Researcher: The target is a bacterial DUF3391 domain-containing protein: MQKIPLKLATPGMKLAKAVINDRGMTLCGAGTELNEETLARLSRIEVERITVEGHPVELDGEGKGLSQQIDELHARFRKVDKNPLMKKIKNVLLEILTEGTQEG

The starting antibody Fv, numbered sequentially along each chain, is: VH: DVKLQESGGGLVQPGGSLKLSCAASGFTFSSYGMSWVRQTPEKRLEWVAYINKSSSYIYYPDTVKGRFTISRDNAKNTLYLQMNSLKEDTAMYYCARDGKDDYGSLYFDVWGAGTTVTVSS VL: DIQMTQSPSSLSASLGGKVTITCKASQDINNYLAWYQHKPGKGPRLLIHYASRLQPGIPSRFSGSGSGRDYSFSISNLEPEDIATYYCLQTFSAYTFGGGTKLEIK

Predicted structure:
């Protein structure tokens, strides 16, 4: 199973986990095959991420080890490390890399 | 205080094109999904387009898919509907704000007064 | 596609009376149903969402109920301002309005 941003979901993918709101209501059940109508509804209720069956989405840097991806991120930001906003952006990207590799 | 105002309606020939606008005020436009809904001469209401707050999700019913294009300019608080290849599209066109509740229910919670599009030869 | 069958198509009632309008969906819609009032020259007005939840500012003489495929909307203590056309809307899958009910007051 793979956790992906909803904007990367396409018709034909299947939910591996139910989409549940903060009130505990199931908005879309596990095993549901996504179609345009379901994707539109999930977008309108502001679901940001879903967990789908398999590994249908190739993410940037996925063919590289986590250590290599972290090193490349540090290198990309080295010239702008003194900028407080760029430091915040870098830290958000590090969190995404760590979270993404745990979503397998 | 919350207001939607449509404009750009008019008379157009079959096969023609028309672009509608909707000006929003009194709320944070960039925080809401938006829709166009039309009322036919037979008084039926039909949803015709949806766009989410970031324009990353757009959806049309089959009746207008490929002919209509919804878009938005969040800096100008304006929603648009480009209508091409017009045919049986005579209606009052409403701009609507998409709302939701904590139960996952969706609805159109704010509407404009509408702008009339007439397709006739 | 979900079809919505709204009944009746028109309705006439006395001031102070009660009316009931129904919508039937072609499949379960899990209470994802709204009710609208529409007057000439204005945009539709949201009255009820999630089948039974009254929108803020709407008088309590408007009510909604139902579940599954079968939904009802009622107006009690009818007032002259209630002359309008009323629509249900399902939002479970895409958006489908009922055919509307024109309310007249004698």
């Amino acid at each position: 199973m793979q956790k992906i941003p909803l904007k990367l979901a396409t018709p034909g993918m299947k939910l591996a986990k139910a989409v549940i709101n903060d009130r505990g209501m199931t908005l879309c059940g596990a095993g549901t095959e996504l179609n345009e109508e379901t994707l539109a509804r999930l977008s309108r209720i502001e679901v940001e991420r879903i967990t789908v069956e398999g590994h249908p989405v190739e993410l940037d840097g996925e063919g590289k080890g986590l250590s290599q991806q972290i090193d490349e991120l540090h290198a990309r930001f080295r010239k702008v490390d003194k900028n407080p906003l760029m430091k915040k952006i870098k830290n958000v990207l590090l969190e995404i890399l760590t979270e993404g590799t745990q979503e397998g | 205080d919350v207001k939607l105002q449509e404009s750009g309606g008019g008379l157009v020939q079959p096969g023609g094109s028309l672009k509608l606008s909707c000006a929003a005020s009194g709320f944070t436009f960039s925080s809401y999904g938006m829709s166009w809904v039309r009322q036919t001469p037979e008084k039926r209401l039909e949803w015709v387009a949806y766009i989410n707050k970031s324009s990353s999700y757009i959806y049309y019913p089959d009746t207008v898919k490929g002919r209509f294009t919804i878009s938005r300019d969040n800096a100008k608080n304006t929603l648009y509907l480009q209508m091409n290849s017009l045919k049986e599209d005579t209606a009052m066109y409403y701009c609507a704000r998409d709302g939701k509740d904590d139960y996952g229910s969706l609805y159109f919670d704010v509407w404009g007064a509408g702008t009339t599009v007439t397709v006739s030869s | 596609d979900i079809q919505m069958t709204q009944s009746p198509s028109s309705l006439s009632a006395s001031l102070g009376g009660k009316v009931t309008i129904t919508c039937k969906a072609s499949q379960d819609i899990n209470n994802y149903l709204a009710w609208y009032q529409h007057k000439p020259g204005k945009g539709p007005r949201l009255l009820i969402h999630y089948a039974s939840r009254l929108q803020p500012g709407i008088p309590s003489r408007f009510s909604g109920s139902g579940s599954g495929r079968d939904y009802s909307f009622s107006i009690s203590n009818l007032e002259p301002e209630d002359i309008a056309t009323y629509y249900c809307l399902q939002t479970f899958s895409a958006y489908t309005f009922g055919g509307g009910t024109k309310l007249e007051i004698k």

Modeller: Every structure and outcome here is a computed prediction, and none rests on binding measurements.

Researcher: What happens with light-chain tyrosine 50 to aspartate? The tyrosine, in CDR-L2, only grazes the target's Met25.

Modeller: The candidate scores below the starting design, which remains the parent. No reliable pose emerges. A charge may be unwelcome near methionine, but so faint a contact explains little.

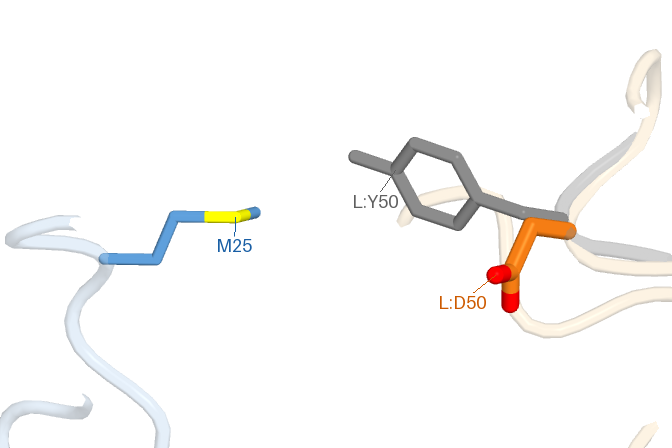
Light-chain tyrosine 50 to aspartate, overlaid on the parent's pose near Met25, with the old side chain gray, the new one orange and target residues blue. Throughout, dashed lines are the polar contacts of just the one model drawn; the text goes by what most predictions agree on, which may be fewer bonds.

Researcher: Take heavy-chain tyrosine 59 to glutamate and tyrosine 103 to glutamine, with light-chain tyrosine 95 to tryptophan. Tyr59 lies against the target's Glu36, Glu37 and Ala40, hydrogen-bonding to Glu37. Tyr103 rests on its Arg23 and Met25, and Tyr95 packs against and hydrogen-bonds to its Arg44.

Modeller: Together they are predicted to be damaging. The binding position becomes uncertain. Placing glutamate beside the target's glutamates could cause repulsion, though any of these replacements might be responsible.

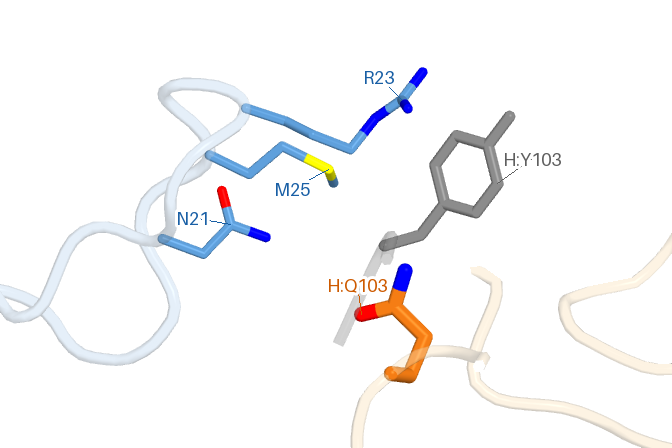
Heavy-chain tyrosine 103 to glutamine, overlaid on the parent's pose with target Asn21, Arg23 and Met25.

Researcher: What about heavy-chain tyrosine 50 to serine, lysine 53 to alanine and leucine 106 to tyrosine? On the target, Tyr50 touches Arg44, Lys53 forms a salt bridge with Glu46, and Leu106 sits against Arg41, Arg44 and Ile45.

Modeller: That candidate comes out behind in the prediction, without a dependable pose. Losing a ring and a charge pair while crowding the leucine's site could all contribute.

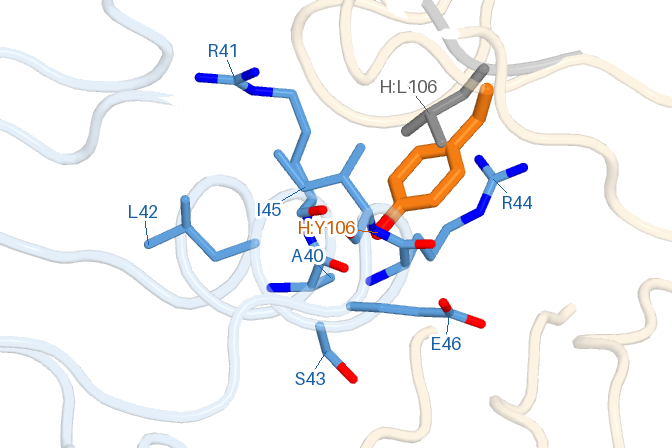
Heavy-chain leucine 106 to tyrosine, overlaid on the parent's pose beside target Ala40 through Glu46.

Researcher: Consider heavy-chain lysine 53 to glutamate and aspartate 102 to phenylalanine, plus light-chain alanine 94 to serine. Lys53 pairs with the target's Glu46, Asp102 has a backbone hydrogen bond with its Asn21 and touches Arg23, and Ala94 brushes its Glu37.

Modeller: This is expected to be a weaker binder. Its placement is unresolved. Plausibly, the new glutamate repels the target's Glu46 and Arg23 loses an acidic neighbour, but the effects cannot be separated.

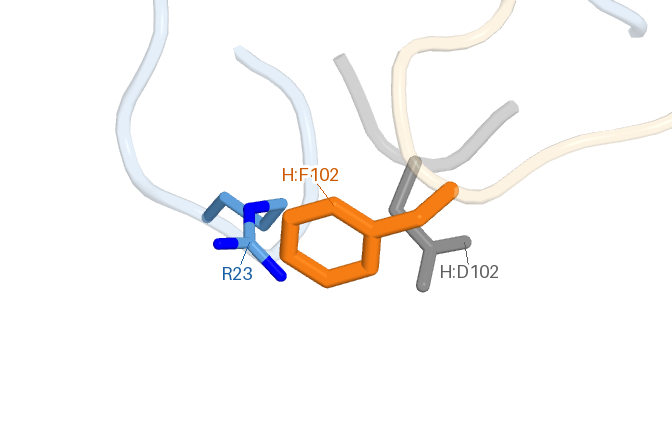
Heavy-chain aspartate 102 to phenylalanine, overlaid on the parent's pose near target Arg23.

Researcher: And light-chain alanine 94 to leucine, at that CDR-L3 position just reaching the target's Glu37?

Modeller: It comes out ahead in the prediction and becomes the parent. The leucine only skims the target's Arg44. Elsewhere, heavy-chain Ser56 and Tyr57 gain hydrogen bonds involving backbone atoms with the target's Lys7, and Tyr57 leaves Ala40 to lie against Lys7. The benefit may therefore come from a shift in how the antibody sits.

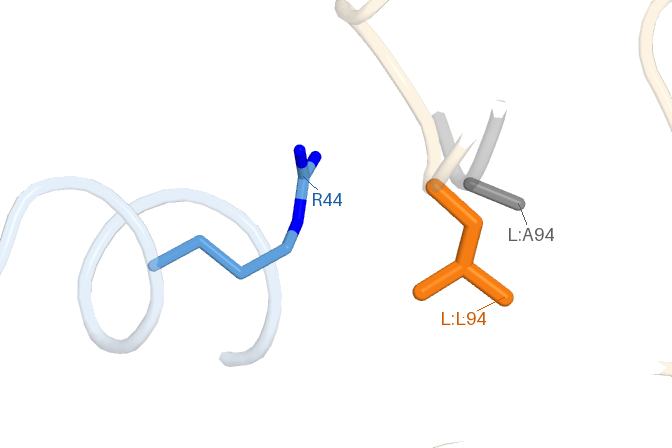
Light-chain alanine 94 to leucine near target Arg44, with the old binder overlaid on the new pose.

Researcher: How does heavy-chain serine 56 to aspartate fare? This CDR-H2 serine has a backbone hydrogen bond with the target's Lys7.

Modeller: It scores about level with the parent, which stays. Aspartate forms a salt bridge with Lys7 instead. Perhaps the attraction only repays the cost of drawing the charges away from water.

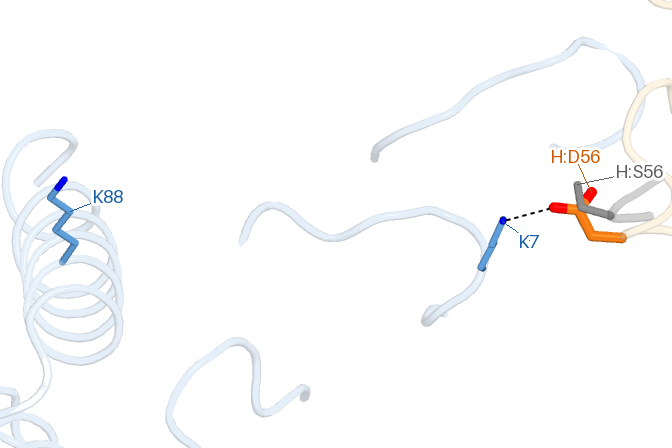
Heavy-chain serine 56 to aspartate, with target Lys7 and Lys88.

Researcher: Suppose we combine heavy-chain serine 54 to asparagine and tyrosine 57 to phenylalanine with light-chain threonine 91 to glutamate. On the target, Ser54 grazes Lys88, Tyr57 hydrogen-bonds to the Lys7 backbone and touches Lys7 and Ser43, and Thr91 has a backbone hydrogen bond with Arg44.

Modeller: The combination scores below the parent. Asn54 finds no lasting contact, and Phe57 touches the target's Leu6, Lys7 and Ser43 without the hydrogen bond. Glu91 keeps the link to Arg44 and adds a salt bridge and backbone hydrogen bond with the target's Arg41, which heavy-chain Gly104 and Leu106 also engage. The missing tyrosine hydroxyl may outweigh these gains, though it is not isolated.

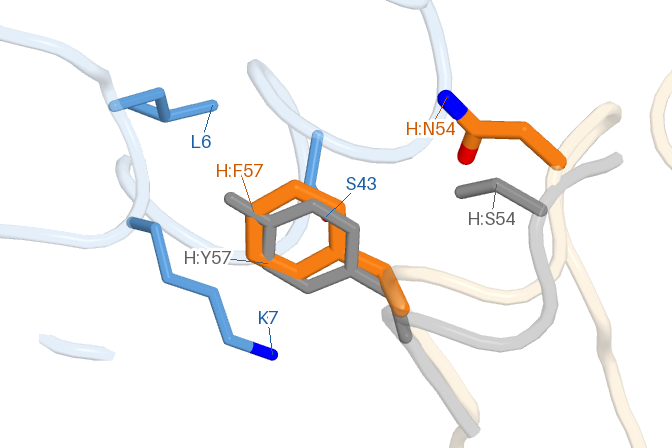
Heavy-chain tyrosine 57 to phenylalanine and serine 54 to asparagine, with target Leu6, Lys7 and Ser43.

Researcher: What about light-chain tyrosine 95 to leucine? The ring lies against the target's Arg44.

Modeller: That is predicted to be severely damaging. No convincing pose remains. An aromatic face can attract arginine's flat, positive end, and leucine probably cannot stand in for it.

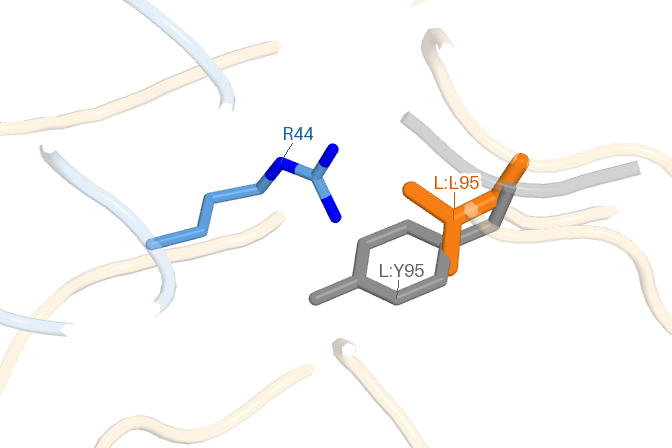
Light-chain tyrosine 95 to leucine, overlaid on the parent's pose at target Arg44.

Researcher: Next is heavy-chain lysine 100 to leucine, in CDR-H3. The lysine touches the target's Ile45, hydrogen-bonds to its backbone and forms a salt bridge with Glu46.

Modeller: This candidate is expected to be a stronger binder and takes over as the parent. Leucine gives up the polar links and nestles against Ile45 and Glu46. Nonpolar cover for the isoleucine seems more valuable here than the charge pair.

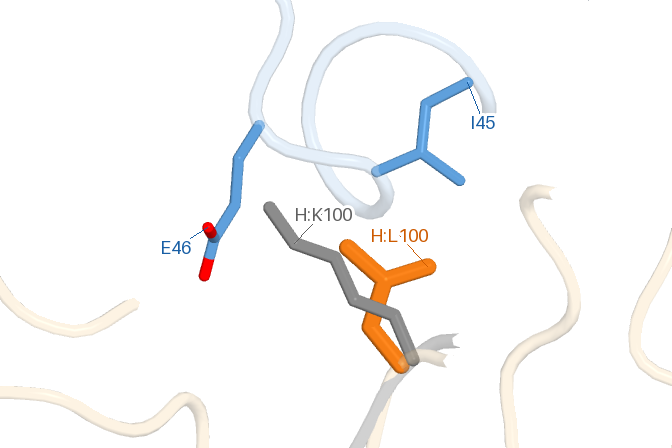
Heavy-chain lysine 100 to leucine, with target Ile45 and Glu46.

Researcher: How about heavy-chain glycine 104 to alanine, with light-chain tyrosine 50 to phenylalanine and serine 93 to aspartate? On the target, Gly104 just reaches Asn21, Leu27 and Ile45, Tyr50 brushes Met25, and Ser93 rests on Glu37.

Modeller: They come out behind in the prediction. Ala104 packs against the target's Leu27 and Ile45, and light-chain Phe92 gains a backbone hydrogen bond with its Arg41. However, Phe50 has no stable contact, and Asp93 presses a negative charge against the target's Glu37. That repulsion is one likely contributor.

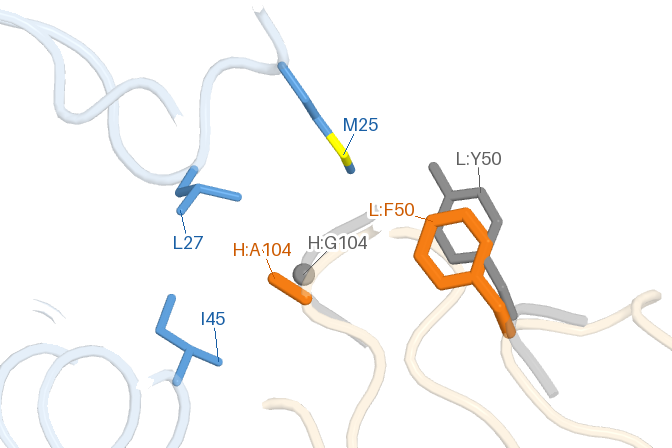
Heavy-chain glycine 104 to alanine and light-chain tyrosine 50 to phenylalanine, with target Met25, Leu27 and Ile45.

Researcher: And light-chain leucine 94 to arginine? The leucine lightly touches the target's Ala40 and Arg44.

Modeller: It scores far below the parent. The pose cannot be placed with confidence. A long, positive side chain so near Arg44 may repel or crowd it.

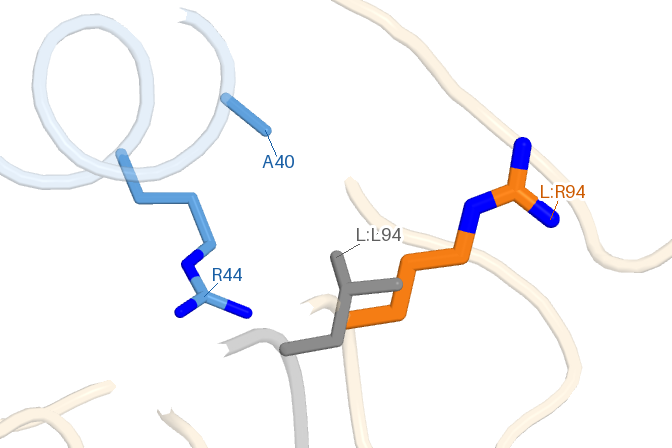
Light-chain leucine 94 to arginine, with target Ala40 and Arg44.

Researcher: What of heavy-chain serine 56 to threonine, where the serine has that backbone hydrogen bond with the target's Lys7?

Modeller: The replacement is predicted to be tolerated, with no real gain, so the parent stays. Threonine keeps the bond. Along with the aspartate result, this suggests some freedom in the side chain here.

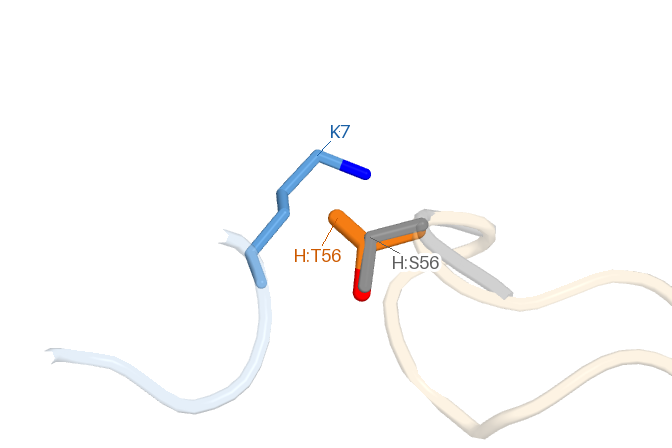
Heavy-chain serine 56 to threonine, with target Lys7.

Researcher: Then light-chain phenylalanine 92 to tyrosine? The phenylalanine leans on the target's Arg41.

Modeller: The two come out roughly even in the prediction, and the parent is kept. Tyrosine still covers Arg41 and gains a backbone hydrogen bond with the target's Arg44. The extra hydroxyl apparently offers little.

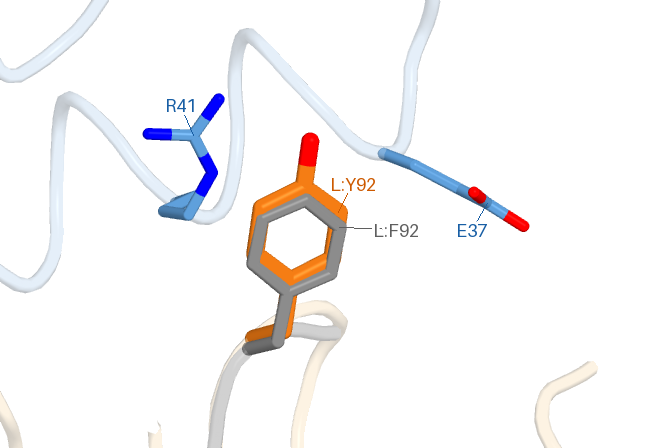
Light-chain phenylalanine 92 to tyrosine, with target Glu37 and Arg41.

Researcher: Take heavy-chain leucine 100 to phenylalanine, with light-chain phenylalanine 92 to leucine and serine 93 to glycine. On the target, Leu100 contacts Ile45 and Glu46, Phe92 contacts Arg41, and Ser93 contacts Glu37.

Modeller: The set is predicted to be advantageous and becomes the parent. Phe100 keeps the same partners, while Leu92 only skims the target's Glu37, Arg41 and Arg44. Gly93 takes over the backbone hydrogen bond with Arg44 from light-chain Thr91, and light-chain Tyr32 gains a hydrogen bond to Arg41. A broader nonpolar surface or a more pliable CDR-L3 could help, but no single replacement can take the credit.

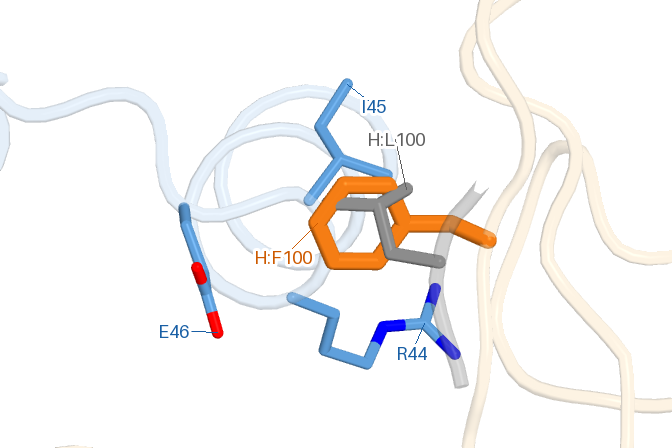
Heavy-chain leucine 100 to phenylalanine, with target Arg44, Ile45 and Glu46.

Researcher: What about heavy-chain phenylalanine 100 to lysine, with light-chain glycine 93 to serine and leucine 94 to proline? Phe100 covers the target's Ile45 and Glu46, Gly93 bonds through its backbone to the target's Arg44, and Leu94 grazes Glu37, Ala40 and Arg44 there.

Modeller: The candidate is expected to be a much weaker binder, with no trustworthy pose. Lysine already trailed leucine at heavy-chain position 100, and proline may distort CDR-L3, though their shares are unknown.

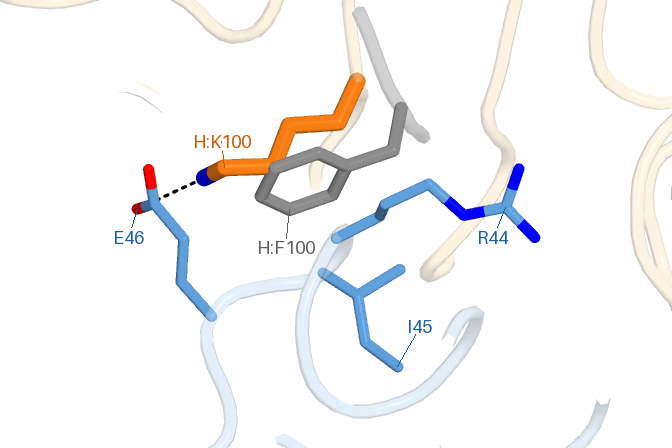
Heavy-chain phenylalanine 100 to lysine, overlaid on the parent's pose with target Arg44, Ile45 and Glu46.

Researcher: Consider heavy-chain tyrosine 57 to phenylalanine, with light-chain glycine 93 to leucine and leucine 94 to histidine. On the target, Tyr57 bonds to the Lys7 backbone and touches Lys7 and Ser43, Gly93 bonds to Arg44, and Leu94 brushes Glu37, Ala40 and Arg44.

Modeller: This scores below the parent. Phe57 again touches the target's Leu6, Lys7 and Ser43 without its hydrogen bond. Leu93 meets the target's Glu37 and loses the backbone link to Arg44, although His94 hydrogen-bonds to that arginine. The lost bonds may matter more than the new one.

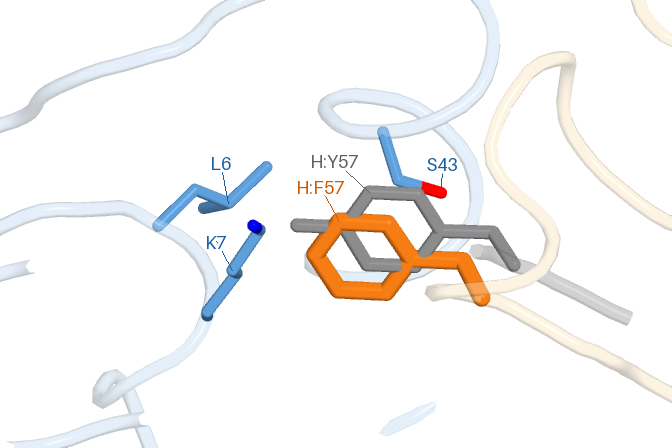
Heavy-chain tyrosine 57 to phenylalanine, with target Leu6, Lys7 and Ser43.

Researcher: And heavy-chain leucine 106 to valine, with light-chain tyrosine 32 to aspartate and tyrosine 95 to aspartate? Leu106 sits against the target's Arg44 and Ile45, Tyr32 packs against and hydrogen-bonds to its Arg41, and Tyr95 lies along its Arg44.

Modeller: That comes out far behind in the prediction. Val106 reaches Arg44 but not Ile45, and Asp32 hardly meets Arg41. Asp95 and heavy-chain Asp98 form salt bridges with Arg44, while light-chain Gly93 loses its bond to it. Charge pairing seems a poor exchange for the lost packing.

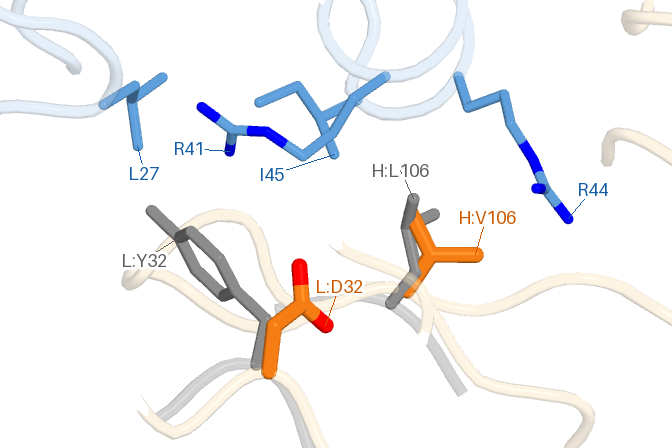
Heavy-chain leucine 106 to valine and light-chain tyrosine 32 to aspartate, with target Leu27, Arg41, Arg44 and Ile45.

Researcher: Which design is best overall?

Modeller: The one carrying heavy-chain Phe100 and light-chain Leu92, Gly93 and Leu94. It scores far above the start, with a confidently predicted interface: VH: DVKLQESGGGLVQPGGSLKLSCAASGFTFSSYGMSWVRQTPEKRLEWVAYINKSSSYIYYPDTVKGRFTISRDNAKNTLYLQMNSLKEDTAMYYCARDGFDDYGSLYFDVWGAGTTVTVSS VL: DIQMTQSPSSLSASLGGKVTITCKASQDINNYLAWYQHKPGKGPRLLIHYASRLQPGIPSRFSGSGSGRDYSFSISNLEPEDIATYYCLQTLGLYTFGGGTKLEIK

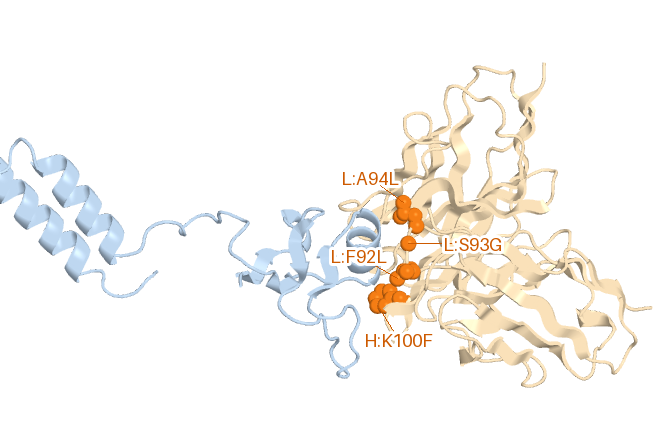
The final complex, with the target pale blue, the binder pale orange and side chains that differ from the start as orange spheres.

Researcher: What does this target want from a binder?

Modeller: The predictions favor packing around its helical Arg41, Arg44 and Ile45. Light-chain Tyr95, the best-supported aromatic, joins heavy-chain Tyr50, Tyr59 and Leu106 around Arg44, with light-chain Gly93 supplying a backbone bond and Tyr32 holding Arg41. They favor nonpolar side chains at heavy-chain position 100, over Ile45, and at light-chain position 94.

At the edges, the best design keeps heavy-chain Tyr57 by the target's Lys7, Lys53 by Glu46, Asp102 by Arg23 and Tyr103 by Met25, though these were only replaced in groups. Heavy-chain position 56 accepts several small polar residues.

The predictions argue against arginine at light-chain position 94, aspartate at light-chain position 50, probably acids beside the target's Glu37 or Glu46, and giving up aromatic packing for salt bridges.